Target, an AlpA family transcriptional regulator from Actinomycetes (possibly a single domain): MSEFGEFVGGAEIGRLFGISRQRVYQLTSRADFPEPVAQLAMGNVWRTEDVRGWARNHGRAMPGDDPV

Starting antibody Fv, numbered sequentially along each chain: VH: EVQLVQSGGDLVQPGGSLRLSCAVSGFTVSSYVMTWVRQAPGRGLEWVSLINYDGNTYYADSVKGRFTISRDNSKNTLYLQMNSLRVEDTAVYYCARLALYFGGGGGLAYWGQGTLVTVSS VL: DIQMTQSPSALSASVGDRVTITCQASQDIDTELNWYQQKPGKAPKLLIYDASKLHTGVPSRFSGGGSGTDFTFTISSLQPEDIATYYCHQTWDYPYTFGQGTKVELK

Predicted structure:
Amino acid sequence: MSEFGEFVGGAEIGRLFGISRQRVYQLTSRADFPEPVAQLAMGNVWRTEDVRGWARNHGRAMPGDDPV
Amino acid sequence: EVQLVQSGGDLVQPGGSLRLSCAVSGFTVSSYVMTWVRQAPGRGLEWVSLINYDGNTYYADSVKGRFTISRDNSKNTLYLQMNSLRVEDTAVYYCARLALYFGGGGGLAYWGQGTLVTVSS
Amino acid sequence: DIQMTQSPSALSASVGDRVTITCQASQDIDTELNWYQQKPGKAPKLLIYDASKLHTGVPSRFSGGGSGTDFTFTISSLQPEDIATYYCHQTWDYPYTFGQGTKVELK
């Protein structure tokens, strides 16, 4: 598995969590999901570590976590 | 081995206070979401409180303002401080840890043994 | 608050029967739904997470499905050790509510 960089977009979040584009949209629209650090014509950009913090709050492992 | 060992259950009068403890081993209490769930005699499960990885806390409306969830990293222990207890708070209280999974959001995979709190006038 | 409604509240079945329990959420919760088994005097035991995924060590006769508001939990061939109460549980929004439970008994 390739290392993810400092930033992720919607497509990267889908691969991280193993979910569809529709589910990425639903999750990233939640009130408690991190604010994006940039909003581009091609989509939002988030800081990877912000997404990791959120994932831990929701029982979701990411590369580098110790699951279960 | 992950273990959650509970203590602090008692018989108390309405208006009283009690602190429940959940001593954990096999993981660091501050590294995972921790939850309190209760079950009144003969009744179903009721979510009570949660402390997130980042330290933010959340409560069911029925206990908000009366109960406080906290953790002490030096003792690797989760607490529930219960004040202004009512008869309807009578239940078995469980502590539980949220699991982390690749590919999906986890549920409460690890539970304490439960401790009985009885509030009786 | 998100209300979780289980059906039926109780059922009786024979060993080997297929058992199905349903859970309905009062709003769309995507797949943020878990299933637990609880026996008298014991803590709940996680069986299914994220609507359909089997927790480690859980027998394959247990399964879950659905998304949005309508969810199912199935025991493909009931065993004597499966006699318990089963709960669904949503983790979409606080408070993380449980269904009322479904008591499964031997016929």

The site centers on target R56, N57 and H58, at the end of a helix, and the tail running from G59 to V68. CDR-H1 and CDR-H2 meet the helix, CDR-H3 follows the tail, and the light chain reaches target R23, Q26, L27, R30 and R60. All structures and binding outcomes here are computed, with no experiment behind them. Each trial modifies the parent sequence, meaning the best design so far.

Trial 1 is heavy G106L, in CDR-H3, where the glycine shares a backbone hydrogen bond with target G59. Computed binding is far weaker, and the mutation is dropped. The variant has no reliable docking arrangement. Such a close backbone approach probably leaves no room for leucine.

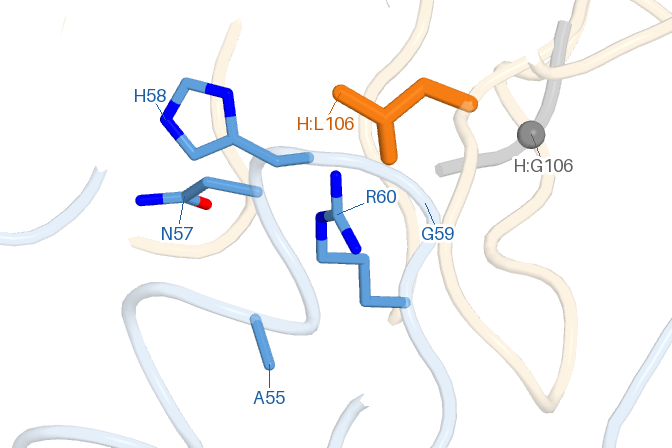
Heavy G106L overlaid on the parent pose near target H58, G59 and R60, with the old side chain gray, the new one orange and target residues blue. Dashes in these pictures mark polar contacts in a single prediction; the text goes by what most predictions agree on, which may be fewer bonds.

Trial 2 is heavy Y32N + N52Y + L98Q + F102V. Heavy Y32 grazes target D66, N52 rests on target N57, L98 on target H58 and G59, and F102 on target A61, M62 and P67. Predicted affinity stands below that of the parent sequence, which is kept. The complex cannot be placed with confidence, and no single mutation can be blamed.

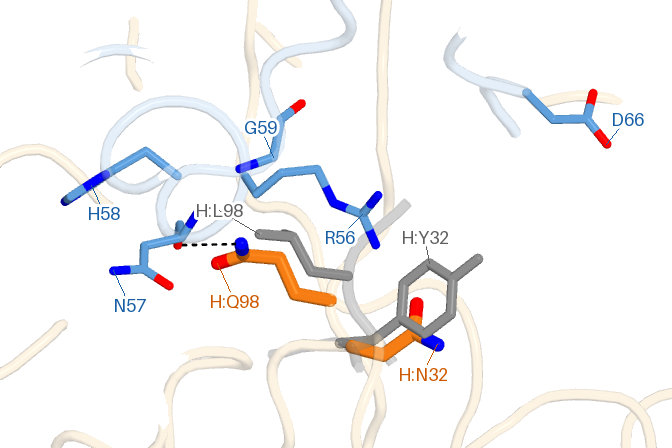
Heavy L98Q and Y32N with target R56, N57, H58, G59 and D66.

Trial 3 is heavy L98M + G104H with light D28N + T31P. Heavy L98 lies against target H58 and G59, and heavy G104 skims target G59 and R60. Light D28 brushes target Q26, while light T31 has no stable partner. Computationally, the variant binds less well than the parent sequence and is set aside. The methionine keeps the leucine's contacts and the proline meets target R23. However, light D30 loses its salt bridge to that arginine, and heavy G106 its bond to target G59. These losses may explain the decline, though the responsible mutation is unclear.

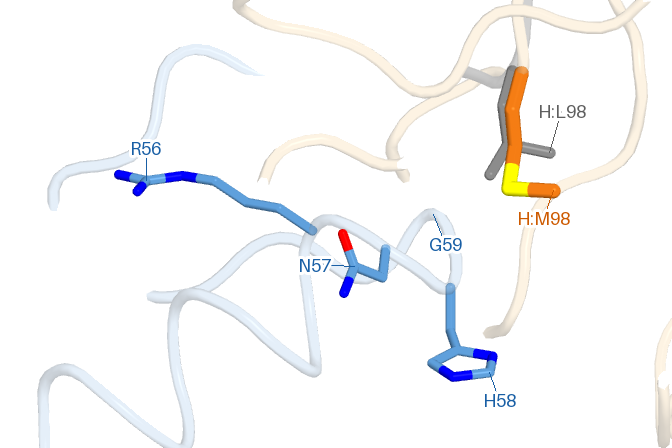
Heavy L98M with target R56, N57, H58 and G59.

Trial 4 is heavy R97A, replacing a CDR-H3 arginine that only grazes target V68. Our model estimates essentially unchanged binding, so the parent sequence stays. The alanine makes no lasting contact, while heavy A99 and L100 gain some along the target's tail. The arginine appears dispensable for this interface.

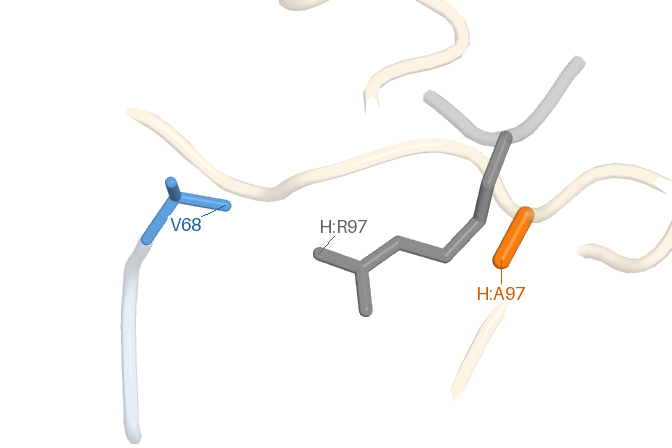
Heavy R97A with target V68.

Trial 5 is heavy V33T, in CDR-H1, where the valine sits against target N57. Should the binder carry it, affinity is expected to fall sharply, so valine is retained. No dependable pose emerges. Threonine has nearly the same shape but swaps a methyl for a hydroxyl, suggesting that this spot needs a nonpolar surface.

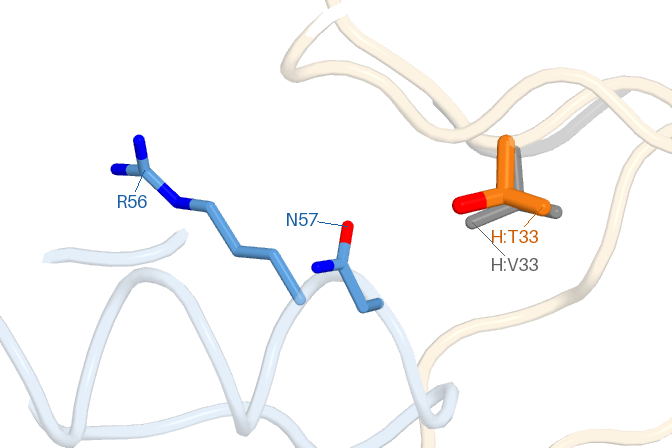
Heavy V33T overlaid on the parent pose beside target R56 and N57.

Trial 6 is heavy G106S, again at the glycine bonded to the backbone of target G59. In this variant, predicted recognition of the target is poorer, and the parent sequence stands. The serine hydrogen-bonds to the backbone of target H58, but the bond to G59 is gone and heavy L100 leaves target R56. With serine costly and leucine more so, the position seems to need glycine's small size or flexibility.

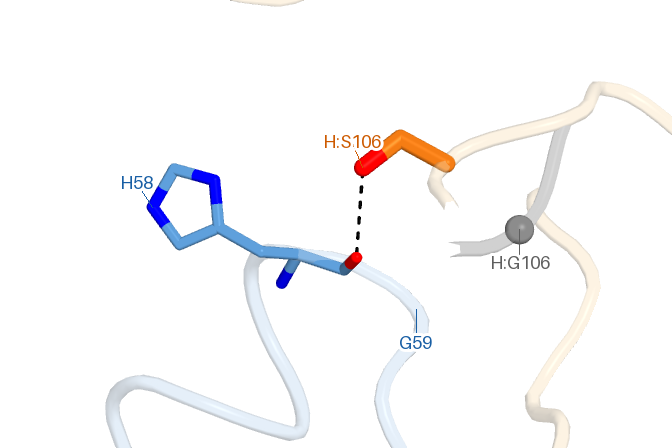
Heavy G106S with target H58 and G59.

Trial 7 is heavy G105S, at a glycine in faint contact with target H58, G59 and R60. Computed binding is tighter, and the variant becomes the parent sequence. The serine hydrogen-bonds to the backbone of target H58. New bonds also join heavy G103 to target F17, heavy S31 to target R56, and heavy Y32 to target D66. A small side chain may steady this glycine-rich loop while leaving heavy G106 free to approach the target.

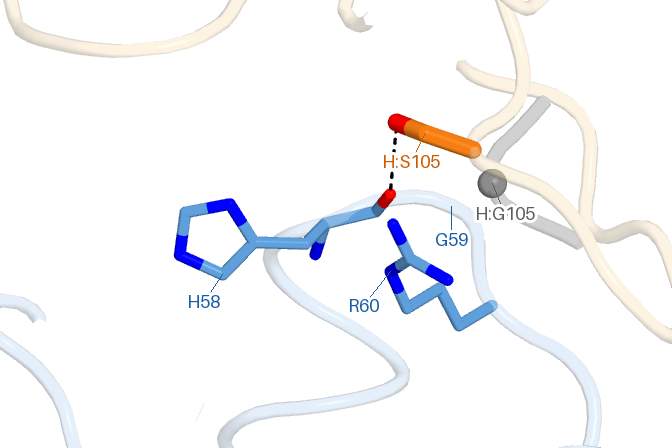
Heavy G105S with target H58, G59 and R60.

Trial 8 is heavy G104L + S105T with light D30Y + W92Y. Heavy G104 skims target G59 and R60, and heavy S105 bonds to target H58. Light D30 forms a salt bridge with target R23, and light W92 lies on target R30 and bonds to it through the backbone. Predicted affinity stands far below that of the parent sequence, and the set is discarded. The threonine bonds to target R60 instead, and heavy G103 trades target F17 for A61. Light Y30 touches R23 without a charge to pair with it, and light Y92 keeps the backbone bond but not the packing. Any of these changes could contribute.

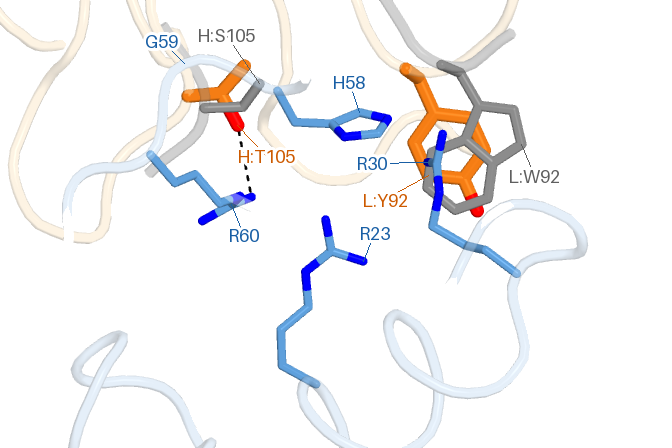
Heavy S105T and light W92Y with target R23, R30, H58, G59 and R60.

Trial 9 is light E32D, shortening a CDR-L1 acid now paired with target R30. Computationally, it binds comparably to the parent sequence and is not adopted. The aspartate loses the salt bridge and merely brushes target R60, so that pairing seems to add little here.

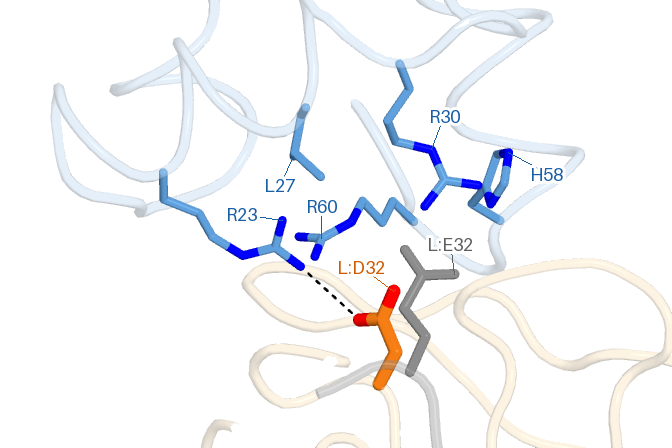
Light E32D with target R23, R30, H58 and R60.

Trial 10 is heavy N52D + F102R + G104A with light W92F. Heavy N52 rests on target N57, F102 covers target A61, M62, P63 and P67, and G104 skims target G59 and R60. Light W92 lies on target R30. Our model estimates that the set boosts binding, and all four mutations enter the parent sequence. Heavy R102 hydrogen-bonds to the backbone of target R15 and L16 while still touching A61 and P63. Arginine suits the exposed carbonyls at a helix end, although its share of the gain is not isolated. Heavy D52 and A104 keep their predecessors' contacts, and light F92 stays on R30 without the backbone bond. Target H58 now bonds to heavy G106 and light E32 rather than heavy S105.

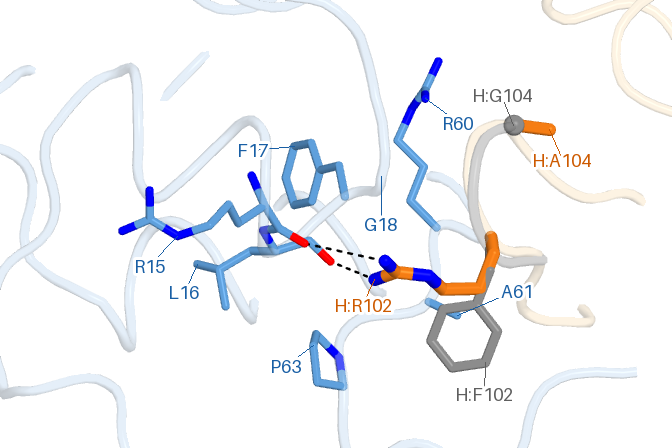
Heavy F102R and G104A with target R15, L16, F17, R60, A61 and P63.

Trial 11 is heavy Y32T, replacing a CDR-H1 ring that lightly touches target R56 and D66. Should the binder carry it, affinity is predicted to fall, so tyrosine stays. The threonine grazes only R56, and light H55 loses target V68. The ring may help position the tail, but such faint contacts explain little.

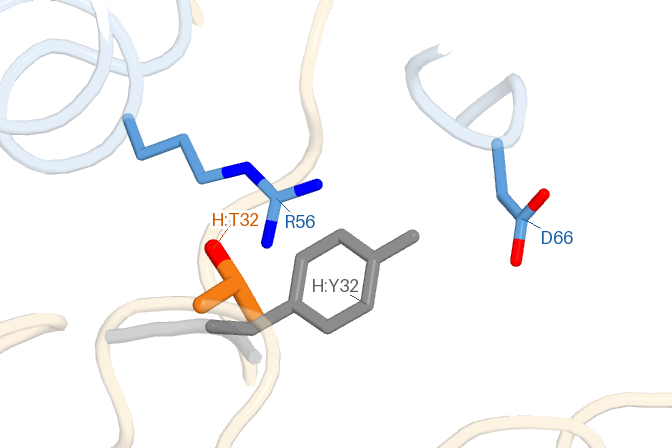
Heavy Y32T with target R56 and D66.

Trial 12 is light T91Q, at a CDR-L3 residue just within reach of target H58. In this variant, modelled recognition is about the same, and the parent sequence is unchanged. The glutamine finds no steady partner. Target H58 returns to heavy S105 and releases heavy G106 and light E32, suggesting that its hydrogen bonds can rearrange at little cost.

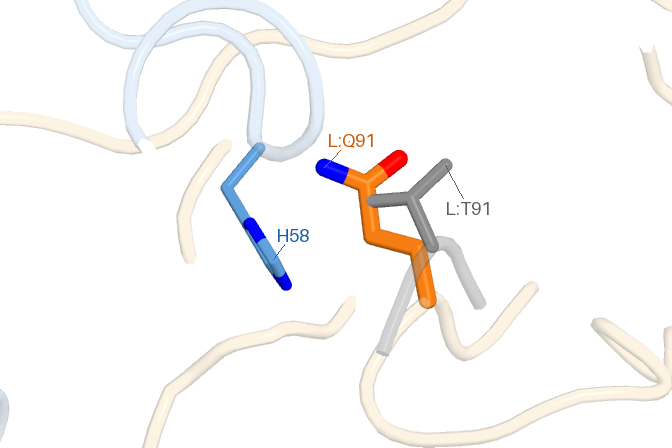
Light T91Q with target H58.

Trial 13 is heavy S105G, reverting a serine that now only brushes target H58, G59 and R60. Computed binding is weaker, and serine is kept. The glycine has the same faint contacts, but heavy G106 and light E32 lose their bonds to H58. Serine is thus favored even without a bond of its own to the target, which fits a role in shaping the loop.

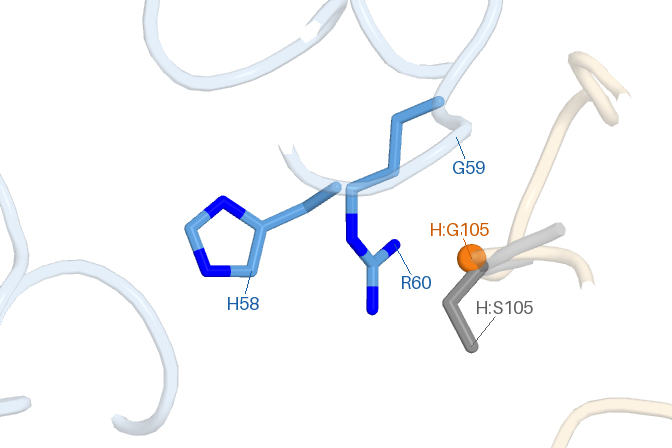
Heavy S105G with target H58, G59 and R60.

Trial 14 is heavy Y101H, in CDR-H3. The tyrosine pairs its backbone with target G59 and A61 and leans on target V68. Predicted affinity stands below that of the parent sequence, and the mutation is rejected. Histidine preserves these contacts, yet heavy L100 and Y110 lose their hold on V68. The larger ring probably supports the cluster around the end of the tail.

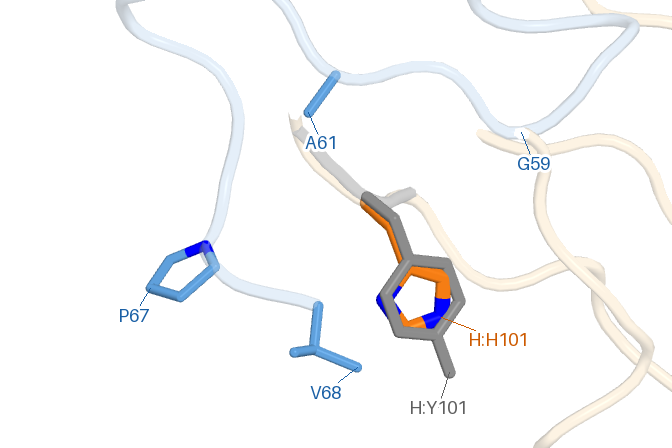
Heavy Y101H with target G59, A61, P67 and V68.

Trial 15 is light Y96W, at a CDR-L3 tyrosine hydrogen-bonded to the backbone of target N57. Computationally, the variant binds better than the parent sequence and replaces it. The tryptophan has no persistent target contact, so the contacts do not explain the gain. Better packing between the heavy and light loops is one possibility.

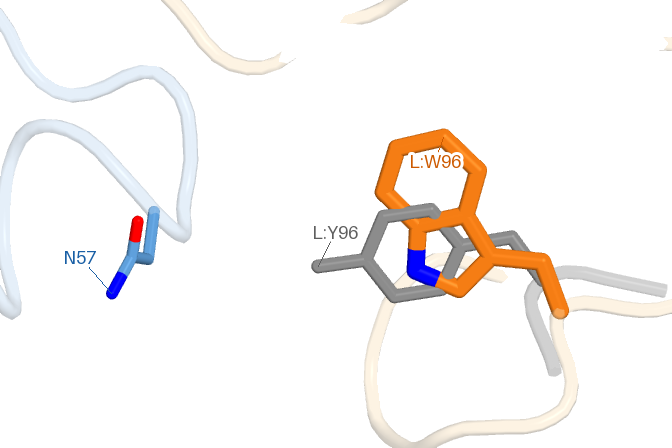
Light Y96W with target N57.

Trial 16 is heavy S31D, at a CDR-H1 residue whose backbone bonds to target R56. Our model estimates no real change in binding, and serine remains. The aspartate keeps that bond without forming a salt bridge, consistent with a contact that depends little on the side chain.

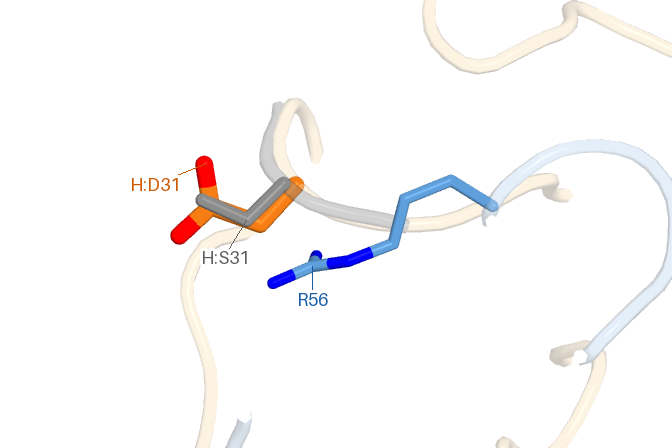
Heavy S31D with target R56.

The best design is the variant from trial 15, carrying heavy N52D + F102R + G104A + G105S and light W92F + Y96W. Its interface is modelled with confidence, and its predicted binding is far better than at the start.

Final sequence: VH: EVQLVQSGGDLVQPGGSLRLSCAVSGFTVSSYVMTWVRQAPGRGLEWVSLIDYDGNTYYADSVKGRFTISRDNSKNTLYLQMNSLRVEDTAVYYCARLALYRGASGGLAYWGQGTLVTVSS VL: DIQMTQSPSALSASVGDRVTITCQASQDIDTELNWYQQKPGKAPKLLIYDASKLHTGVPSRFSGGGSGTDFTFTISSLQPEDIATYYCHQTFDYPWTFGQGTKVELK

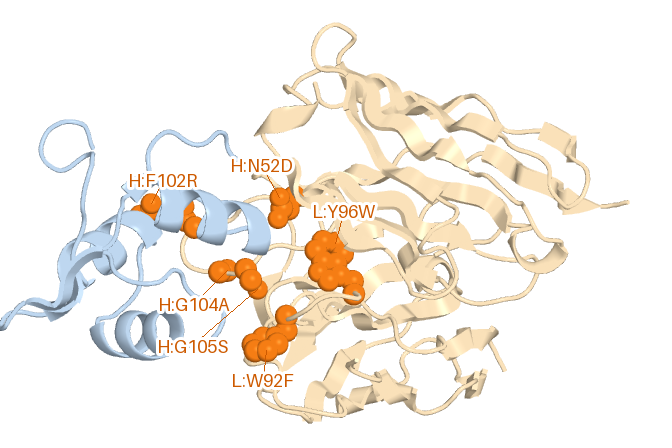
The whole final complex, with the target pale blue, the binder pale orange and side chains that differ from the start as orange spheres.

The predictions favor a binder whose CDR-H3 backbone lies closely along target H58 to A61, with glycine at heavy 106 and serine at heavy 105. They favor nonpolar valine at heavy 33 against target N57, and tyrosines at heavy 32 and 101 near the tail. Heavy L98 and L100 supply further packing in this region. Tryptophan is preferred at light 96, for reasons the contacts leave open.

Arginine at heavy 102, reaching the backbone of target R15 and L16, belongs to a favored combination with heavy D52, heavy A104 and light F92. An acid at light 30 complements target R23, though it is never tested alone. Heavy 31 and 97 and light 32 and 91 tolerate the substitutions tried. The predictions argue against a side chain at heavy 106, a hydroxyl at heavy 33, a return to glycine at heavy 105, and smaller replacements for the tyrosines at heavy 32 and 101.